# Mutating a minibinder against a Micromonospora zinc-finger protein

The target is a zinc-finger domain-containing protein from Micromonospora.

Target sequence: MSGVEWRYTPAGRVKHALRHSRDAVAVCGVGLLPASEWRGTGGQAEYELVARLPMCQRCAHAIGGGR

Starting binder sequence: SPEELALLDEEMRNDPEFQRIIRHQARYSIRRYGQSPDLLSRFSPAEWRSIYRNYRRNPRIWRETFRESEAELAAAEAAAQ

Folding the sequences together gives this model.
């Protein structure tokens, strides 16, 4: 897990990588949302959705190529 | 320190590349991820600093993403005409 937390936006169809749980922006620079509105830690249903959602391709690139 | 935070805030306000990129990324988030149109007005000062530090940490990734997402939006607009 390259030191990132996977989260999603309420309307999102992909999950984004956050370097810290309180960040307002994903590592790719495109996932923008106030820190309190990022989803993925609000219970079992959110945990399961994070597991199912596809990765944002820009986040995946940033983790793999931006180290 | 409060002094370092004030300098960071000033640096951010006066960084034309960051200001250009962040406006584009907000527009992209609104269009592609369904965020509210007032997205940029909803960040606290601490959140703005976090966003700017993320940019400063890896500006190459932000520039690459900007170019790619800009091309994506342009293609989508052309297809809609």
């Amino acid at each position: 897990m390259s030191g990132v937390e996977w989260r999603y936006t309420p309307a999102g169809r992909v999950k984004h990588a956050l370097r810290h749980s309180r960040d307002a922006v994903a590592v790719c620079g495109v996932g923008l949302l106030p820190a309190s509105e990022w989803r993925g830690t609000g219970g079992q249903a959110e945990y399961e959705l994070v597991a199912r959602l596809p990765m944002c391709q820009r986040c995946a690139h940033a983790i793999g190529g931006g180290r | 320190s409060p002094e370092e935070l004030a300098l960071l805030d000033e640096e951010m306000r006066n960084d034309p590349e960051f200001q250009r990129i962040i406006r584009h990324q907000a527009r992209y988030s609104i269009r592609r991820y369904g965020q509210s149109p007032d997205l940029l007005s909803r960040f606290s000062p601490a959140e703005w600093r976090s966003i700017y530090r993320n940019y400063r940490r890896n500006p190459r990734i932000w520039r690459e993403t900007f170019r790619e997402s800009e091309a994506e939006l342009a293609a989508a607009e052309a297809a809609a005409q």

Every structure and change in binding described here is predicted, and none is measured.

## Step 1: glutamine 25 to tyrosine, serine 29 to tryptophan, phenylalanine 43 to lysine, isoleucine 61 to tryptophan

These four binder mutations make predicted affinity fall sharply, so the starting design remains the running best. The binder's loop residue Phe43 originally rests against target Ala24, Leu32, Leu33 and Pro34, while its Ser29, in helix 2, hydrogen-bonds to the backbone of target Val30. The variant cannot be placed reliably, but a charge on that nonpolar patch and three bulkier side chains are plausible causes.

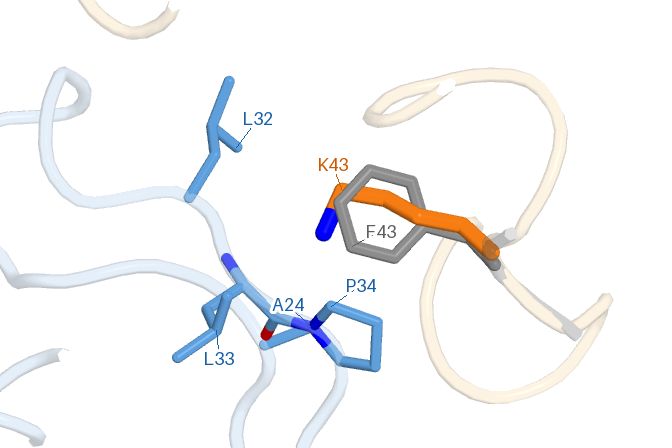
Phenylalanine 43 to lysine, overlaid on the earlier pose, with the old side chain gray, the new one orange and target Ala24, Leu32, Leu33 and Pro34 blue. Dashes in these pictures mark polar contacts in a single prediction; the discussion ignores those that don't recur across predictions.

## Step 2: tyrosine 33 to serine, leucine 39 to isoleucine, arginine 57 to glutamate

Predicted affinity holds about level, and the mutations are not kept. Binder position 33 gives up its packing against target His16 and Val30, and position 39 now only grazes target Leu32. Removing binder Arg57 from beside the like-charged target Arg19 may offset these losses.

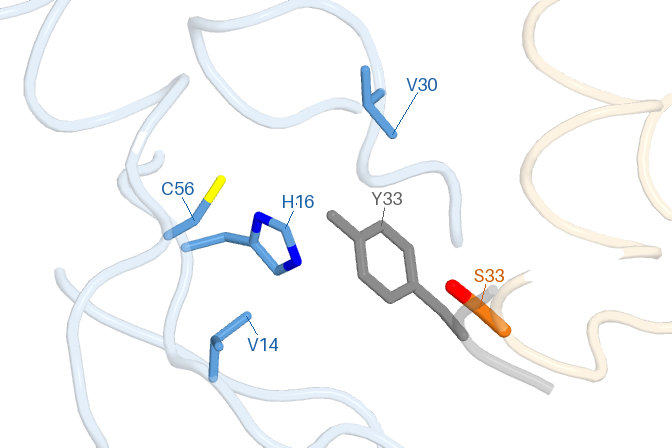
Tyrosine 33 to serine, near target His16 and Val30.

## Step 3: glutamine 25 to valine, threonine 65 to tryptophan, serine 69 to glutamate

The modelled interface deteriorates. In the running best, Thr65 of helix 4 hydrogen-bonds to the backbone of target Cys28 and lies against target Val30 and Arg58. Tryptophan may be too large there, although no dependable pose confirms this.

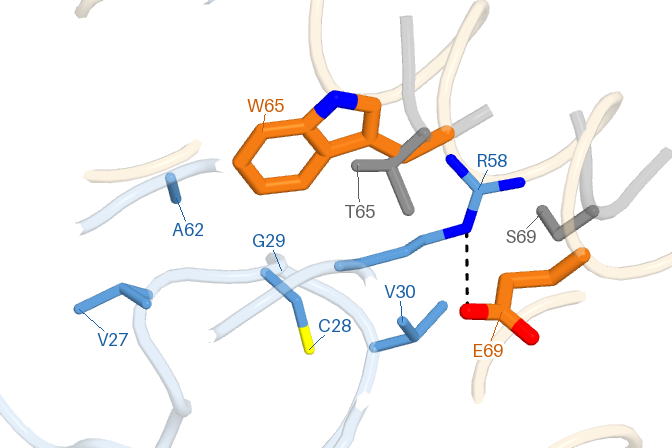
Threonine 65 to tryptophan and serine 69 to glutamate, with target Cys28, Val30 and Arg58.

## Step 4: isoleucine 22 to valine, glutamine 25 to tryptophan, glutamine 35 to alanine, glutamate 64 to threonine

Predicted affinity falls. Beforehand, binder Ile22 touches target Leu32, binder Gln25 meets target Gly29 and Val30, and binder Glu64 hydrogen-bonds to target His61. The new geometry is uncertain, so crowding by tryptophan and loss of that bond are only possibilities.

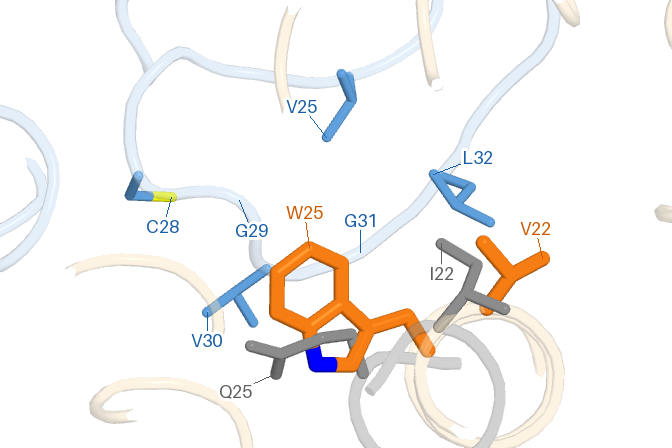
Glutamine 25 to tryptophan and isoleucine 22 to valine, with target Gly29, Val30 and Leu32.

## Step 5: arginine 60 to alanine

This mutation leaves predicted affinity essentially unchanged and is not carried forward. Binder Arg60, in helix 4, only brushes target Gly65 and Gly66, and alanine makes no lasting contact. The side chain appears dispensable, although some contacts shift elsewhere.

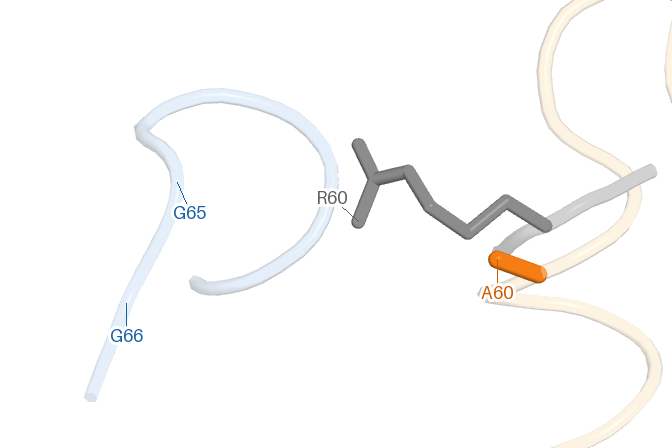
Arginine 60 to alanine, with target Gly65 and Gly66.

## Step 6: tryptophan 62 to phenylalanine

Predicted affinity rises, and this variant becomes the running best. Either ring reaches from helix 4 to target Val25 and Gly29. With phenylalanine, binder Asn54 gains a hydrogen bond to target Asp23 and binder Ile61 meets target Cys28, while helix 2 loses packing against target Leu32 and a bond to target Arg58. The smaller ring may let its neighbours settle closer while still covering the nonpolar patch.

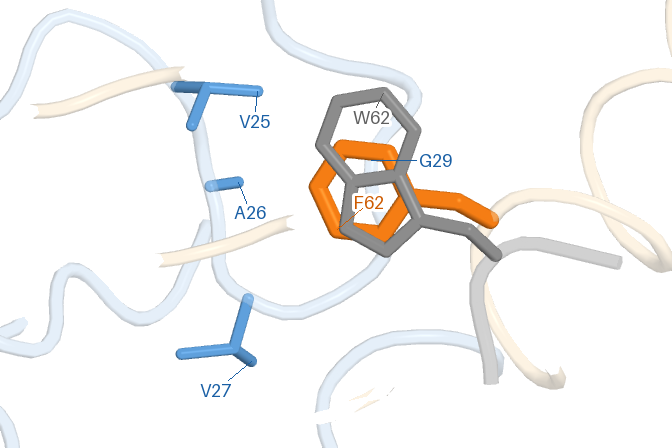
Tryptophan 62 to phenylalanine, beside target Val25 and Gly29.

## Step 7: phenylalanine 43 to lysine, arginine 57 to valine, phenylalanine 62 to tyrosine

The modelled interface deteriorates severely, and no credible pose emerges. Both binder phenylalanines had covered nonpolar target surface. Lysine brings a charge and tyrosine a hydroxyl, either of which could be costly to bury without a partner.

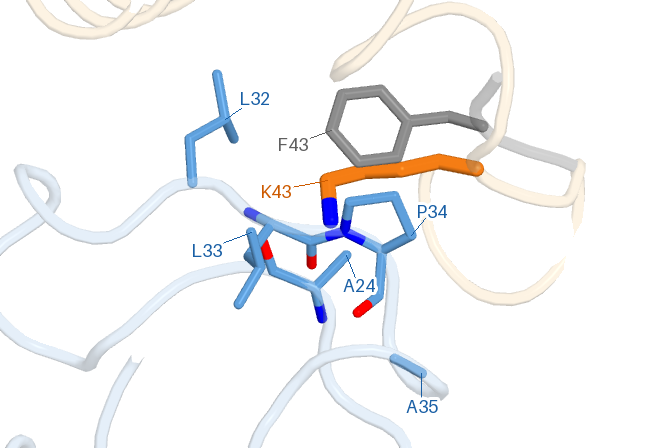
Phenylalanine 43 to lysine, overlaid on the earlier pose near target Ala24, Leu32 and Pro34.

## Step 8: serine 29 to tryptophan, leucine 39 to glutamate, phenylalanine 62 to alanine

A steep fall in predicted affinity follows. Binder Leu39, in the loop, had rested on target Leu32 and Pro34, unpromising company for a carboxylate. Tryptophan also removes the serine's hydrogen-bonding hydroxyl, and alanine probably uncovers target Val25. With the binder's placement unresolved, these effects remain inferences.

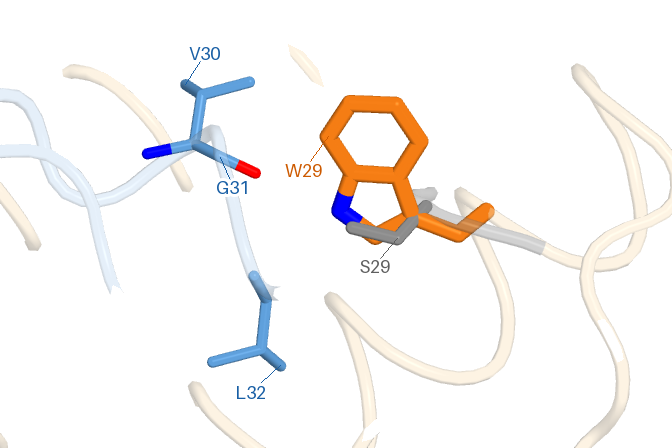
Serine 29 to tryptophan, overlaid on the earlier pose near target Val30, Gly31 and Leu32.

## Step 9: isoleucine 51 to phenylalanine, phenylalanine 62 to leucine, threonine 65 to valine, glutamate 68 to aspartate

Predicted affinity falls far below that of the running best. No trustworthy structure results, but the chemistry offers clues. Valine lacks the hydroxyl that binder Thr65 offers to target Cys28, and aspartate may be too short to preserve binder Glu68's salt bridge with target Arg58.

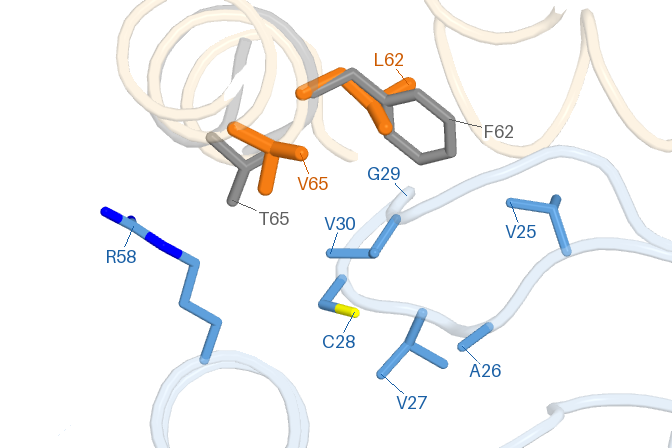
Threonine 65 to valine and phenylalanine 62 to leucine, with target Val25, Cys28, Gly29 and Arg58.

## Step 10: isoleucine 22 to valine, phenylalanine 43 to leucine, isoleucine 51 to phenylalanine

Here the modelled interface deteriorates. Binder Leu43 retains target Leu32 and Pro34 but no longer reaches target Ala24 or Leu33. In helix 3, binder Phe51 also loses target Ala24, and elsewhere binder Ser29 loses its backbone bond. Shape therefore seems to matter as well as hydrophobicity.

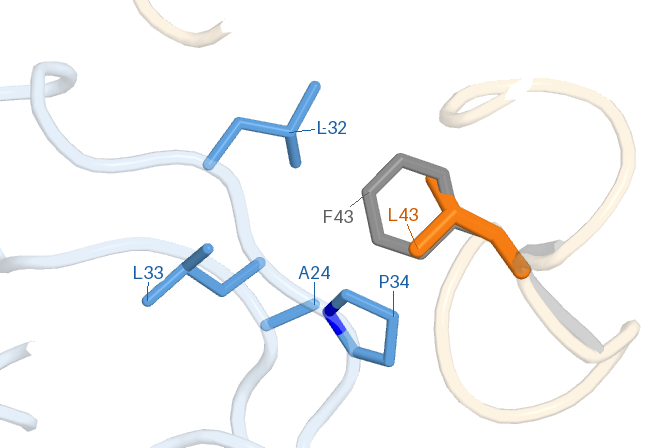
Phenylalanine 43 to leucine, with target Ala24, Leu32, Leu33 and Pro34.

## Step 11: leucine 39 to valine, phenylalanine 43 to isoleucine, phenylalanine 62 to tyrosine

Predicted affinity falls heavily. Binder Leu39 and Phe43 had jointly covered target Leu32 and Pro34. Their shorter, beta-branched replacements may not span that surface, though the pose is too uncertain to tell, and the tyrosine could contribute.

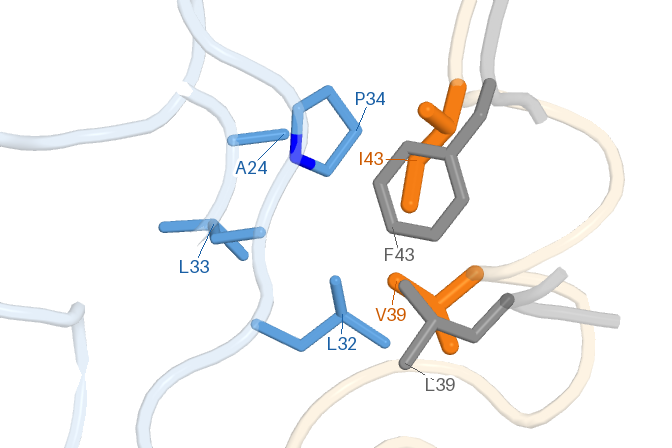
Phenylalanine 43 to isoleucine and leucine 39 to valine, near target Leu32 and Pro34.

## Step 12: glutamine 25 to tyrosine, arginine 42 to isoleucine, asparagine 54 to lysine

The modelled interface deteriorates greatly, leaving no well-defined arrangement. Isoleucine cannot reproduce the salt bridge from the binder's loop residue Arg42 to target Glu37. Lysine might attract target Asp23 yet fit poorly where asparagine had bonded to it, and tyrosine may crowd target Val30.

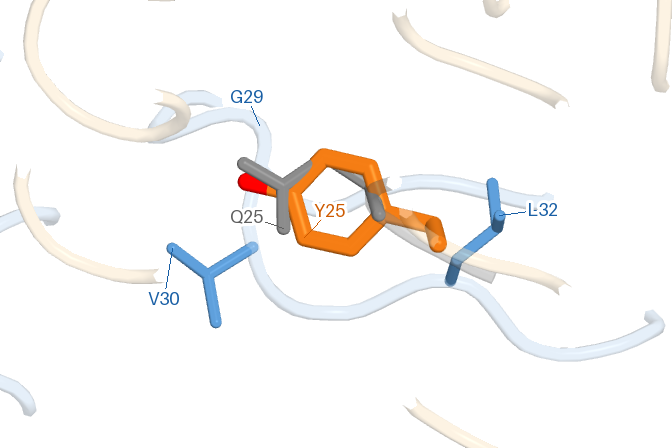
Glutamine 25 to tyrosine, overlaid on the earlier pose near target Gly29, Val30 and Leu32.

## Step 13: proline 2 to serine, leucine 8 to glutamate, phenylalanine 66 to alanine

Predicted affinity rises sharply, and all three mutations enter the running best. None of these positions, in helices 1 and 4, steadily touches the target before or after, so direct contacts do not explain the gain.

Helix 2 does change partners. Its Ile22 regains target Leu32, its Gln25 bonds to the backbone of target Gly29, and its Tyr33 reaches target Thr9, while contacts with target Val30 are lost. Altered packing within the binder may be responsible.

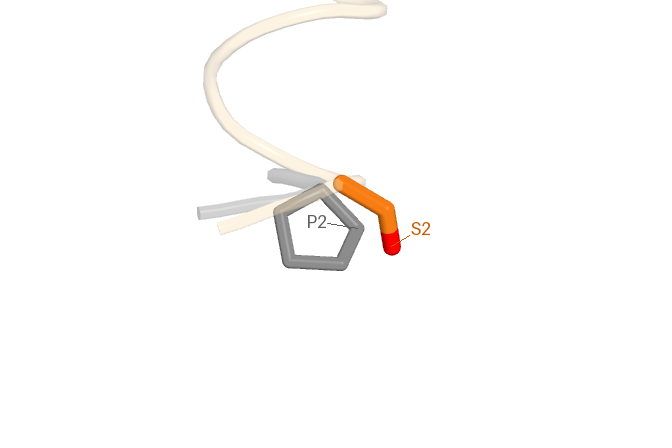
Proline 2 to serine, with the old binder overlaid on the new pose and no target residue nearby.

## Step 14: tyrosine 33 to tryptophan, phenylalanine 43 to threonine, isoleucine 51 to glutamine, glutamate 64 to valine

The result is a large fall in predicted affinity. Binder Trp33 adds a contact with target Pro10, but binder Thr43 disengages, Gln51 loses target Ala24, and Val64 cannot keep the salt bridge that glutamate now makes with target Arg58. These losses presumably outweigh any benefit from the larger ring.

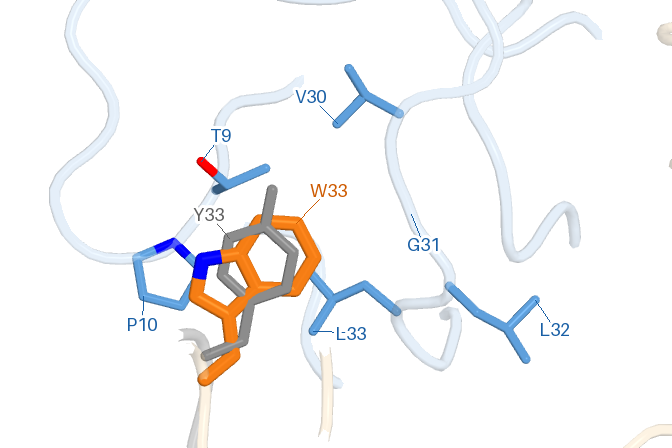
Tyrosine 33 to tryptophan, with target Thr9, Pro10, Gly31 and Leu33.

## Step 15: glutamine 25 to threonine, isoleucine 51 to methionine, asparagine 54 to leucine, glutamate 64 to tryptophan

The modelled interface deteriorates markedly, and the binder shifts. Its Thr25 lies against target Val30 and Leu32 without glutamine's bonds to the backbone of target Gly29 and Gly31. Its Leu54 loses the bond to target Asp23, and its Trp64 the salt bridge to target Arg58. New packing apparently cannot replace these polar links.

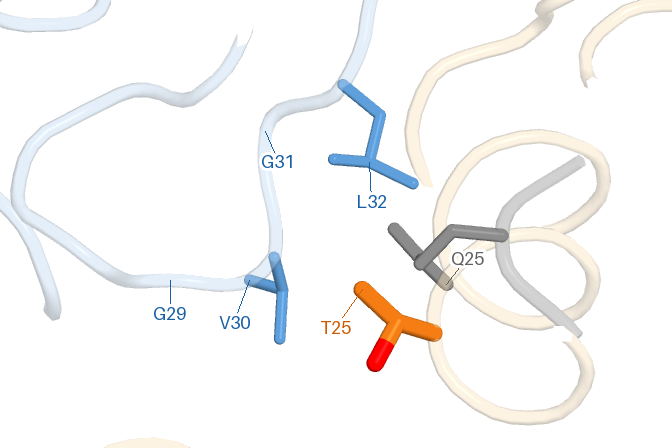
Glutamine 25 to threonine, with target Gly29, Val30, Gly31 and Leu32.

## Step 16: alanine 76 to glutamate

With this single mutation, predicted affinity falls. Neither side chain, near the end of the binder's helix 4, maintains contact with the target, so the contacts offer no explanation.

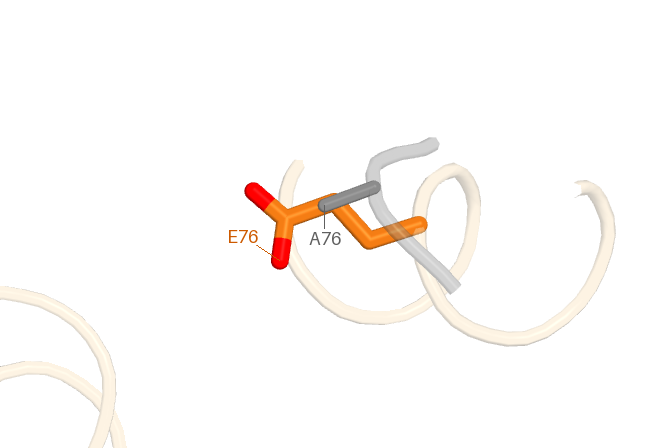
Alanine 76 to glutamate, with the old binder overlaid on the new pose and no target residue nearby.

## Step 17: serine 29 to alanine, serine 50 to tyrosine, isoleucine 51 to tyrosine, phenylalanine 62 to threonine

Predicted affinity falls steeply, and the binder's position becomes uncertain. In the running best, Ser29 bonds to the backbone of target Leu32, Ser50 bonds to target Asp23, and Phe62 covers target Val25, Cys28 and Gly29. The mutations probably disrupt these contacts while crowding helix 3 against the target.

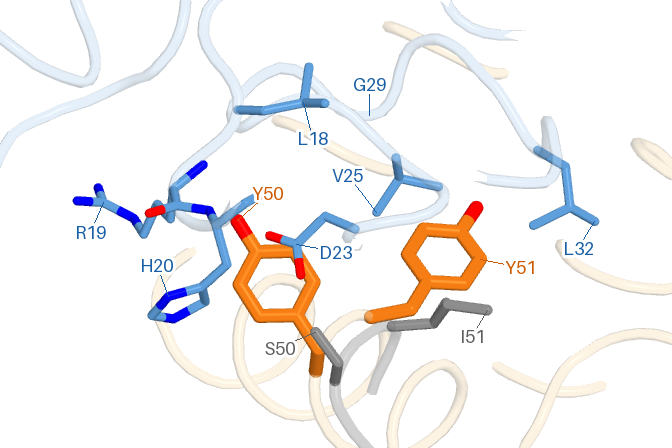
Isoleucine 51 to tyrosine and serine 50 to tyrosine, overlaid on the earlier pose near target Asp23 and Val25.

## Step 18: histidine 24 to arginine, serine 41 to arginine, proline 45 to arginine, isoleucine 51 to valine

The modelled interface improves, making this the running best. None of the new arginines steadily engages the target. Binder Val51 keeps target Val25 but releases target Ala24, while binder Trp48 reaches target Leu32. Binder Ser29 gains a backbone bond to target Gly31 as binder Gln25 loses one to target Gly29. Valine may make room for this repacking, but its effect is not isolated.

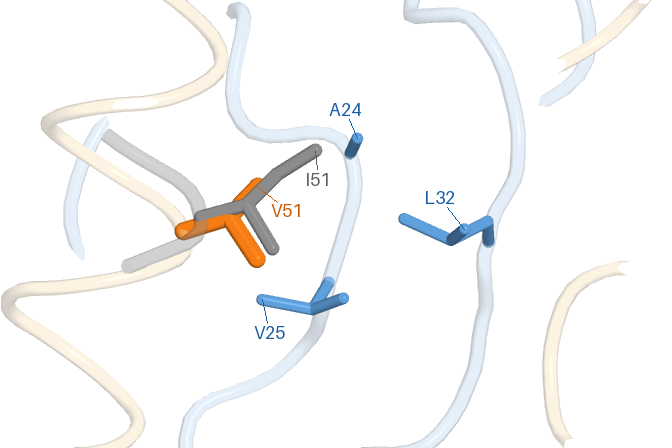
Isoleucine 51 to valine, with target Ala24, Val25 and Leu32.

## Step 19: leucine 40 to valine

Predicted affinity scarcely moves, and the running best stands. The binder's loop residue Leu40 only skims target Leu32, so valine's withdrawal probably sacrifices little.

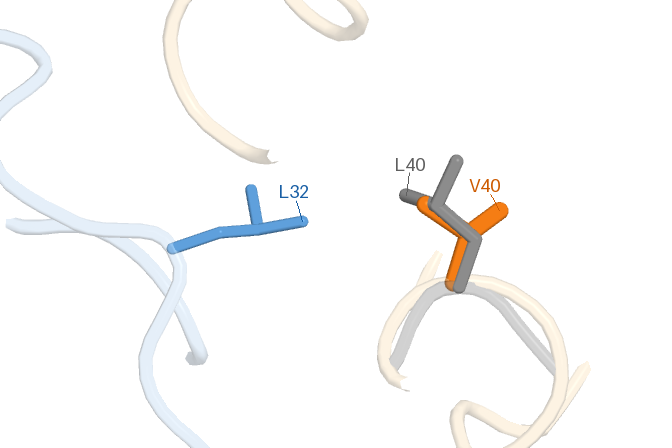
Leucine 40 to valine, near target Leu32.

## The resulting design and what the target favors

The best design is that of step 18, which also carries the mutations of steps 6 and 13. Its predicted affinity is far above that of the start, and its interface is modelled with confidence.

Final binder sequence: SSEELALEDEEMRNDPEFQRIIRRQARYSIRRYGQSPDLLRRFSRAEWRSVYRNYRRNPRIFRETARESEAELAAAEAAAQ

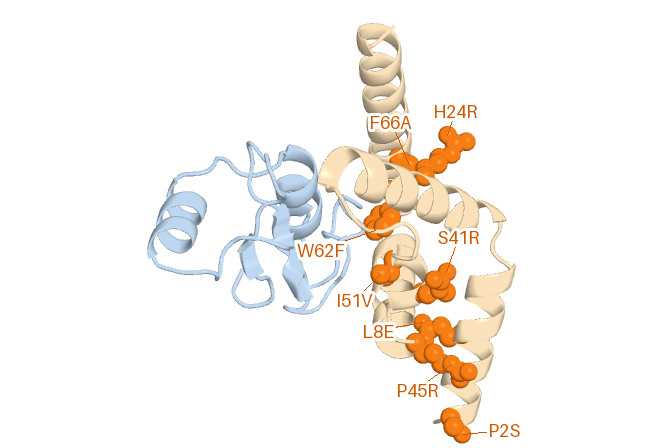
The final complex, with the target pale blue, the binder pale orange and the mutated side chains as orange spheres.

The predictions favor closely fitted nonpolar side chains over the target's loops. Binder Phe43 covers target Ala24 and Leu32 through Pro34, supported by binder Ile22, Leu39 and Trp48. Binder Phe62 covers target Val25, Cys28 and Gly29, and its advantage over tryptophan is the only gain traced to one mutation. A compact, branched valine or isoleucine suits binder position 51.

Around this core, the predictions favor polar anchors. Binder Gln25, Ser29 and Thr65 hydrogen-bond to the target backbone, binder Ser50 and Asn54 engage target Asp23, and binder Glu64 and Glu68 pair with target Arg58.

They disfavor replacing either phenylalanine with a smaller or more polar residue, adding bulk at binder positions 25, 29 or 51, and trading polar anchors for hydrophobic packing. Those cautions come from combined mutations, so each is an inference. Positions away from the interface also deserve attention, since changes there can make predicted affinity rise or fall.